Researcher: The target is a pyrin domain-containing protein from Characoidei: MNIYSDYYTALEELNAEELKRFQWHLVQGVLDGKPPMAKVKVEGVSLDETVTQLMQFYDDKVAVNVTMTALRRMNQNQLARQLDQVLISGNGPPSSPSVTCNP

The starting antibody Fv is: VH: DVQLQESGPGLVKPSQSLSLTCTVTGYSGNSIEQWNWIRQFPGNKLEWMGYITQKGKIHYNPSLKSRISITRDTSKNQFFLQLNSVTTEDTATYYCAILRSSTNYWGQGTLVTVSA VL: DIVLTQSPTIMSVSPGEKVTLTCSASSSIGPYQLYWYQQKPGSSPKVWIYSASNLASGVPARFSGSGSGTSYSLTISSMEAEDAASYFCLQRVGPYLTFGGGTKLELK

Folding the sequences together gives this model.
Amino acid sequence: MNIYSDYYTALEELNAEELKRFQWHLVQGVLDGKPPMAKVKVEGVSLDETVTQLMQFYDDKVAVNVTMTALRRMNQNQLARQLDQVLISGNGPPSSPSVTCNP
Amino acid sequence: DVQLQESGPGLVKPSQSLSLTCTVTGYSGNSIEQWNWIRQFPGNKLEWMGYITQKGKIHYNPSLKSRISITRDTSKNQFFLQLNSVTTEDTATYYCAILRSSTNYWGQGTLVTVSA
Amino acid sequence: DIVLTQSPTIMSVSPGEKVTLTCSASSSIGPYQLYWYQQKPGSSPKVWIYSASNLASGVPARFSGSGSGTSYSLTISSMEAEDAASYFCLQRVGPYLTFGGGTKLELK
């Protein structure tokens, strides 16, 4: 279901400052009722290690939601949509883009 | 259906550059992808050469980094390999590929022979 | 740099027998980073198993993958003629991909 290379491919489009911002969101916590990631695990680490730690810390469904929510909070809505299409759709034909409206 | 086709000269002389084109058809261009070059030597050993991303980030195999260039023309759904200063050790079948963890699209491969 | 070693280079197996192919890494790798590819003569490689244990689409249920750390395996519970092919393990660490040397699986 969740695949390391799909996370890596999406998140590598972030520049260095954007990656630091993504890691900051993982430490702050992005989903109600789910623990945030430990600062020592993700702060200042490579993208590769960030993805590895993310997938080890959360189960598949939570990891997707945490990633999508963090990206949307960073105004990375196109990356979030593209990753959602890859992870939720799997091997199927391209699906229609998801549109999320937030207050 | 996504299809990839390699094209370029099948014979290159030592010290010259190898140049290949991958033409992609059936691809909408709306997803996140890594556009790879991979080669297979006589004796079947596979070597990843590098990729370019949708937004144009590039990563090369460190063993090739001084000699390789990968570029893209999004208007033609094409991406390109240039390998400089080739030797007979660069003789291989060259593949272009779009790699997803659970589904891959590969070209048929093109043999490039480096000989005097 | 991680080196992936596959042994043996060639394996001959009778129909119906269990097959186990191994991939050894020079240093520890995570299962999410380990893939298996199948390649038949005259064809390009195809992803067969991803993240060490997940079958790619269309892969028969007789295939399985397992392992952790430095030791990973691809298993065929009962060899069939169509399974004769070369099998490569692959590691992805960040952007970098490294292939093992491959094992050619032949039908006896």

Where does it sit?

Modeller: On a mostly helical surface. The heavy chain (H:) covers Thr9, Glu12, Glu13 and Gln82, while the light chain (L:) meets Ile3, Tyr4, Tyr8, Asp48 and Met55. Unprefixed residues are the target's, and numbering is sequential along each chain. All structures and binding changes here are computed, with no measurement to confirm them.

Researcher: What happens with H:Tyr51Lys, H:Thr53His and H:Lys57Trp?

Modeller: Predicted affinity is far lower. These CDR-H2 residues originally hydrogen-bond to Glu12, Glu13 and the backbone of Glu12 and Leu14. The variant has no reliable pose, so the cause is unclear, and the starting design remains the template.

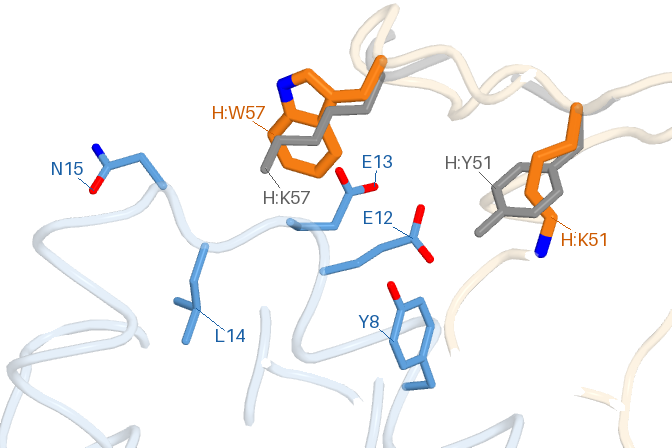
H:Lys57Trp and H:Tyr51Lys overlaid on the template's pose near Glu12 and Leu14, with old side chains gray, new ones orange and target residues blue. Here and below, any dashes link polar atoms that lie close in one sampled model; the description keeps to bonds found in a majority of the models.

Researcher: And H:Tyr51Arg with L:Tyr50Arg?

Modeller: The pair is predicted to be neutral. H:Arg51 trades tyrosine's hydrogen bond and packing for a salt bridge to Glu12, while framework L:Arg50 gives up Ile3 and only grazes Asn2. Gains and losses may cancel, and the template stays.

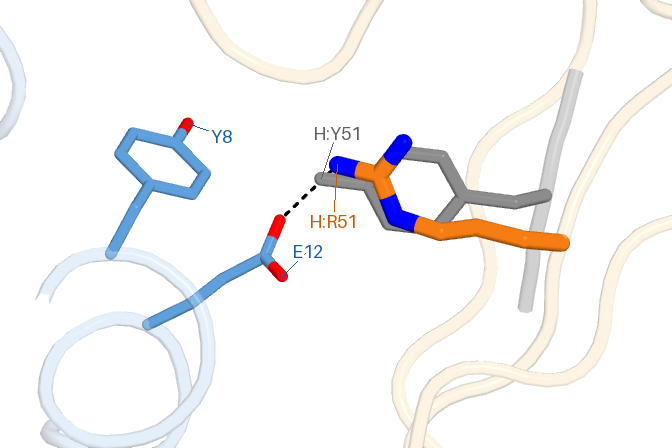
H:Tyr51Arg beside Tyr8 and Glu12.

Researcher: What about H:Ile32Asp with L:Tyr50Arg?

Modeller: That is predicted to be deleterious, and no dependable pose emerges. H:Ile32 in CDR-H1 rests against Thr9, Ala10 and Gln82, where burying a charge would be costly. Since the previous round tolerates L:Arg50, aspartate is the likelier culprit.

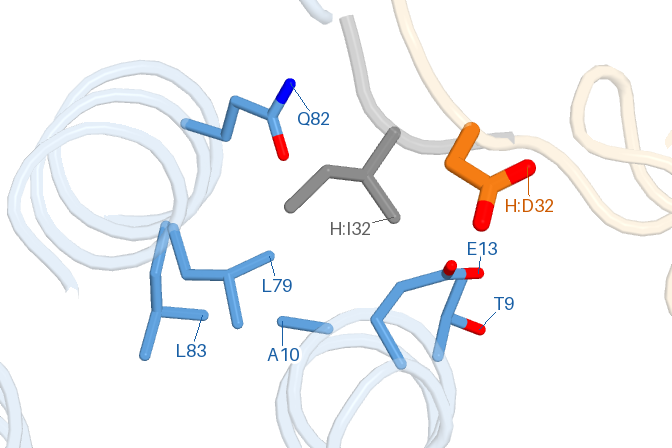
H:Ile32Asp among Thr9, Ala10 and Gln82.

Researcher: H:Thr53Gly and H:Thr103Gln?

Modeller: Predicted affinity is about unchanged. Glycine loses the Glu13 hydrogen bond and Glu12 packing, though H:Lys57 now leans on Glu12, perhaps compensating. H:Gln103 in CDR-H3 merely brushes Gly90 and Asn91. Neither is kept.

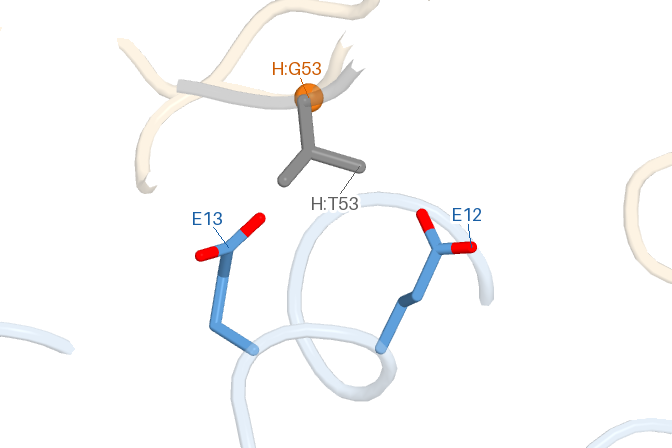
H:Thr53Gly beside Glu12 and Glu13.

Researcher: How do H:Ser102Tyr and L:Tyr32Phe fare?

Modeller: They are predicted to be neutral, so the template stands. H:Tyr102 turns a glancing contact with Ile3 into packing and hydrogen-bonds to the Gly90 backbone, without evident reward. In CDR-L1, L:Phe32 lies against Met55 just as tyrosine does.

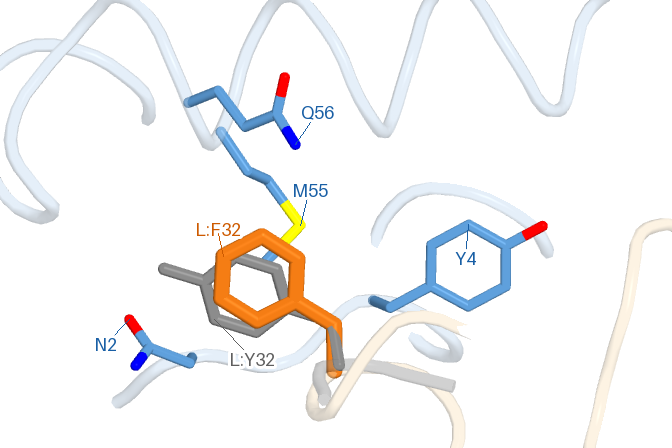
L:Tyr32Phe near Tyr4 and Met55.

Researcher: H:Glu33Asp with H:Thr103Val?

Modeller: Again no real change is predicted, and neither is retained. H:Glu33 scarcely reaches Thr9, and neither replacement holds a target contact, suggesting that these side chains contribute little.

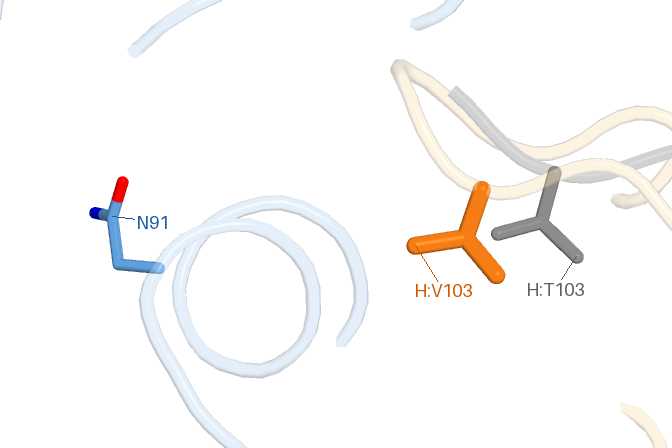
H:Thr103Val near Asn91.

Researcher: What do H:Lys57Val and H:Arg100Tyr do?

Modeller: Predicted affinity is lower, and the pose is uncertain. Valine cannot supply lysine's hydrogen bonds to the Glu12 and Leu14 backbone, a plausible cost. H:Arg100 has no stable contact in this template, but its replacement could also matter.

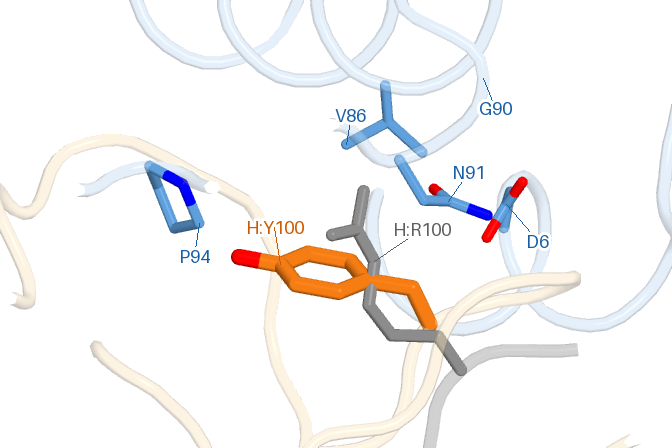
H:Arg100Tyr near Asp6, Gly90 and Asn91.

Researcher: And H:Gly29Ala with L:Gly30Leu?

Modeller: This pair is predicted to be beneficial and becomes the template. Neither glycine holds the target; H:Ala29 also stays clear, and L:Leu30 just skims Thr52 and Gln56. The contacts explain little, though replacing flexible glycines might steady both CDR1 loops.

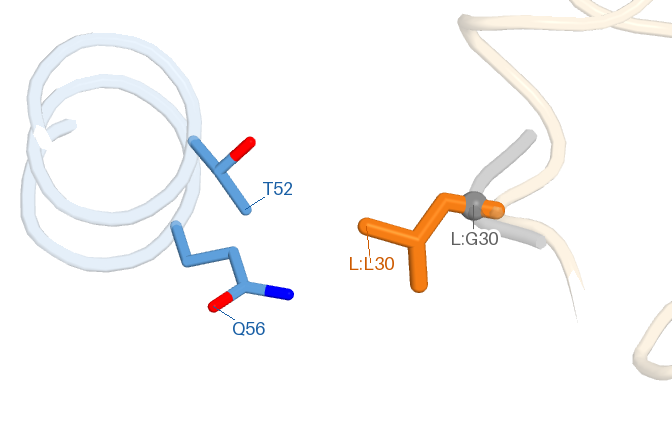
L:Gly30Leu near Thr52 and Gln56.

Researcher: What about H:Thr53Arg, L:Tyr32Phe and L:Val93Ser?

Modeller: Together they are predicted to be deleterious. H:Arg53, replacing a hydrogen bond to Glu13, forms salt bridges with both glutamates, but H:Gln34, H:Gln54 and H:Lys55 lose contacts there, possibly through crowding. L:Phe32 drops the hydrogen bond tyrosine now makes to Thr52, and L:Ser93 in CDR-L3 loses valine's faint contact with Tyr4 and Asp48.

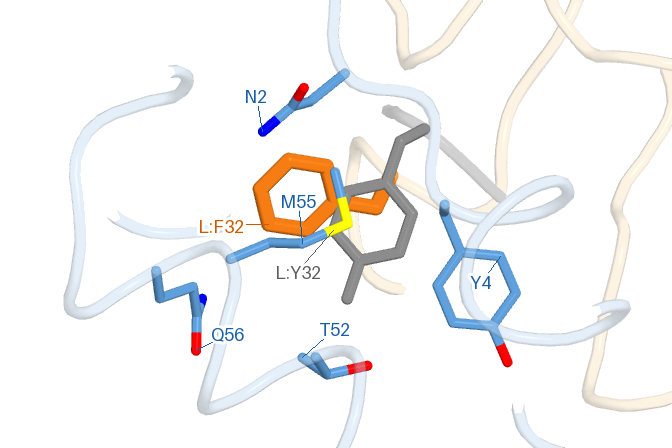
L:Tyr32Phe among Tyr4, Thr52, Met55 and Gln56.

Researcher: H:Tyr51Thr, L:Tyr50Arg and L:Ser51Asn?

Modeller: Predicted affinity falls sharply, leaving no trustworthy pose. Threonine is probably too short to reach Glu12 as tyrosine and arginine do. The light-chain mutations may also disturb contacts with Met1 and Asn2.

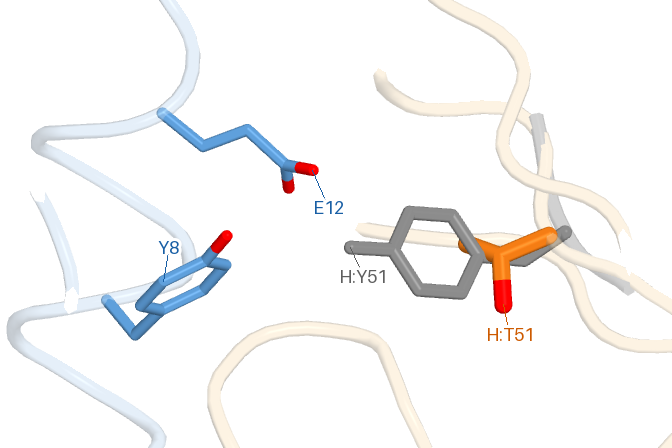
H:Tyr51Thr overlaid on the template's pose near Tyr8 and Glu12.

Researcher: How about H:Ser31Asn and L:Val93Lys?

Modeller: The predicted effect is neutral, and the template holds. Like their predecessors, H:Asn31 only grazes Gln82, and L:Lys93 only grazes Tyr4 and Asp48, forming no salt bridge.

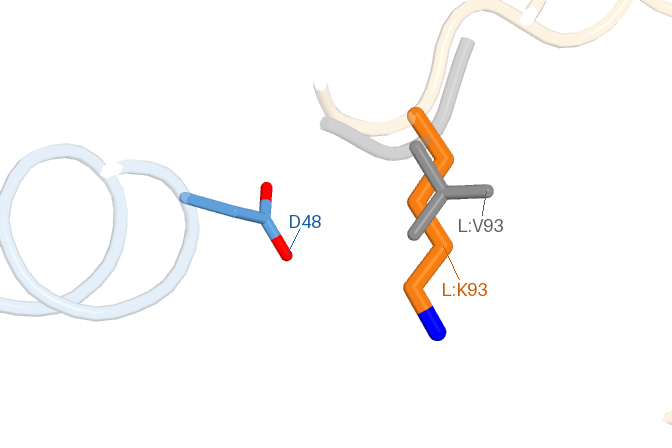
L:Val93Lys near Asp48.

Researcher: And H:Ala29His with L:Val93Arg?

Modeller: Predicted affinity hardly moves, so neither carries forward. L:Arg93 does form a salt bridge with Asp48, but H:His59 loses its hydrogen bond to Glu12, perhaps offsetting it. H:His29 stays off the target.

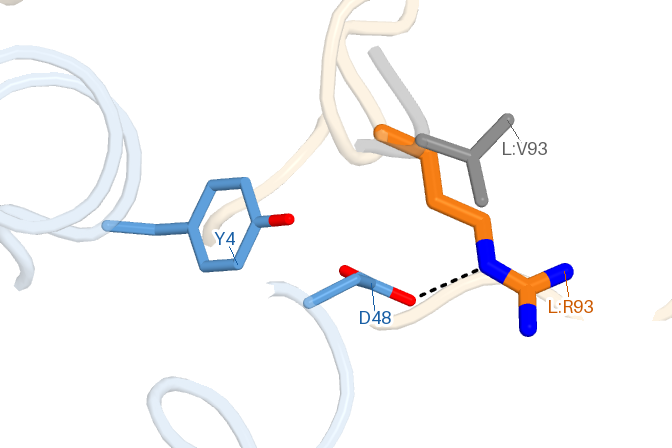
L:Val93Arg near Tyr4 and Asp48.

Researcher: H:Asn30His, H:Gln34Asn and H:Lys57Val?

Modeller: The set is predicted to be deleterious. H:His30 keeps the backbone hydrogen bond to Gln82, and the shorter H:Asn34 holds Thr9 but loses Glu12. H:Val57 forfeits both backbone hydrogen bonds. Its recurrence in a weaker design suggests that lysine's reach matters.

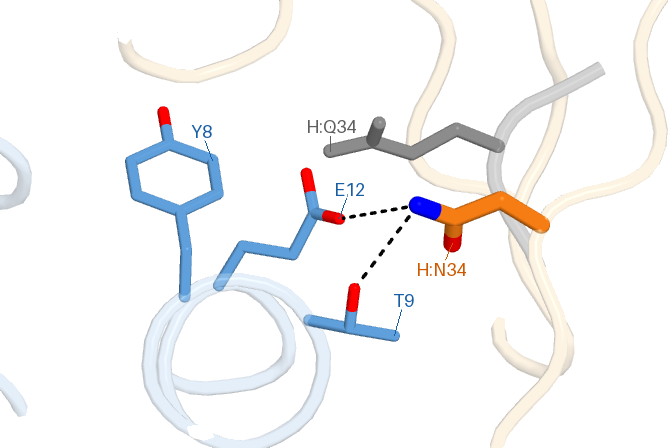
H:Gln34Asn beside Thr9 and Glu12.

Researcher: What if L:Tyr32Phe and L:Val93Lys go together?

Modeller: Predicted affinity is higher, and this becomes the template. L:Phe32 loses the Thr52 hydrogen bond but keeps its packing against Tyr4, Thr52 and Met55. L:Lys93, where valine makes only faint contact, now forms a salt bridge with Asp48. Each appears earlier without a gain, so the benefit seems to depend on context.

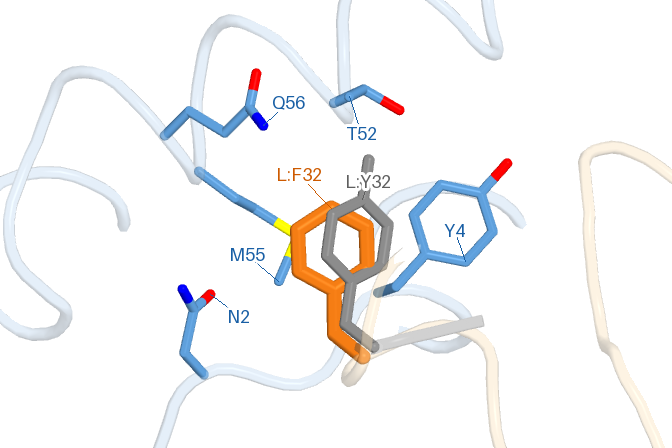
L:Tyr32Phe beside Tyr4, Thr52 and Met55.

Researcher: H:Asn30Thr, L:Lys93Ser and L:Leu97Tyr?

Modeller: That combination is predicted to be deleterious. H:Thr30 loses the backbone hydrogen bond to Gln82, and L:Ser93 cannot form the Asp48 salt bridge. L:Tyr97 adds only a light touch on Ser5. The losses plausibly outweigh new contacts from L:Arg92.

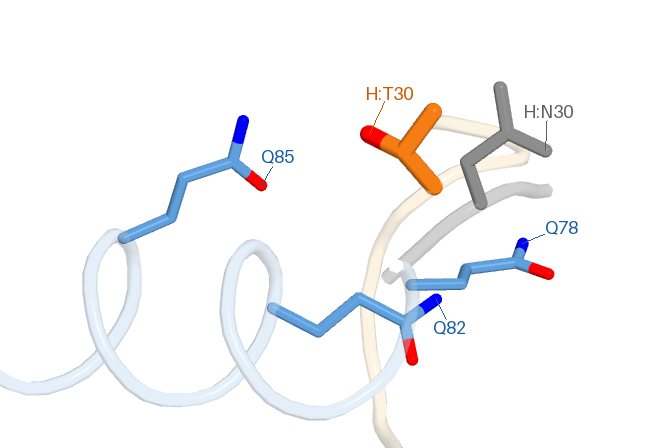
H:Asn30Thr near Gln78 and Gln82.

Researcher: And H:Gln34Thr, L:Ser53Asp and L:Leu97Tyr?

Modeller: These are predicted to be beneficial, and all are kept. H:Thr34 still packs against Thr9 but gives up hydrogen bonds to Thr9 and Glu12, while L:Arg92 gains them to Ser5 and Thr9. The smaller threonine and new tyrosine may help seat that arginine. L:Tyr97 itself just brushes Ser5, and L:Asp53 in CDR-L2 stays off the target. No single mutation can be credited.

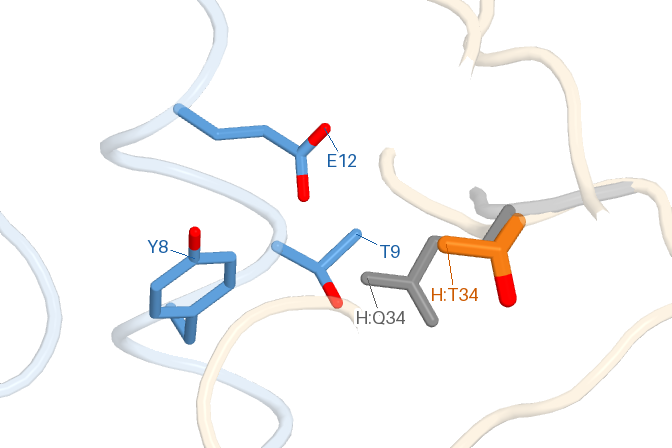
H:Gln34Thr beside Tyr8, Thr9 and Glu12.

Researcher: Which design is best overall?

Modeller: That one, with a confidently modelled interface and predicted affinity far above the start. It carries H:Gly29Ala, H:Gln34Thr, L:Gly30Leu, L:Tyr32Phe, L:Ser53Asp, L:Val93Lys and L:Leu97Tyr: VH: DVQLQESGPGLVKPSQSLSLTCTVTGYSANSIETWNWIRQFPGNKLEWMGYITQKGKIHYNPSLKSRISITRDTSKNQFFLQLNSVTTEDTATYYCAILRSSTNYWGQGTLVTVSA VL: DIVLTQSPTIMSVSPGEKVTLTCSASSSILPFQLYWYQQKPGSSPKVWIYSADNLASGVPARFSGSGSGTSYSLTISSMEAEDAASYFCLQRKGPYYTFGGGTKLELK

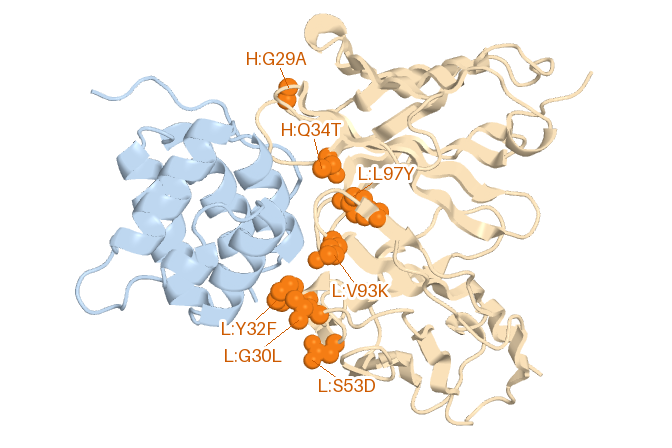
The final complex, with the target pale blue, the binder pale orange and side chains that differ from the start as orange spheres.

Researcher: So what does this target want?

Modeller: The predictions favor hydrogen-bond donors around Glu12 and Glu13: H:Tyr51, H:Lys57, H:His59 and the backbone of H:Gln54 and H:Lys55, with a small residue at H:53. They favor nonpolar packing from H:Ile32 on Thr9 and Ala10, L:Phe32 on Tyr4 and Met55, and L:Pro95 on Tyr8. H:Asn30 holds Gln82 through its backbone, L:Arg92 links Ser5, Thr9 and Glu12, and L:Lys93 pairs with Asp48.

With the caution that every mutation comes in a group, they argue against aspartate at H:32, short side chains at H:51 or H:57, bulk at H:53 and serine at L:93. An added salt bridge does not ensure higher predicted affinity, especially when neighbouring contacts are lost.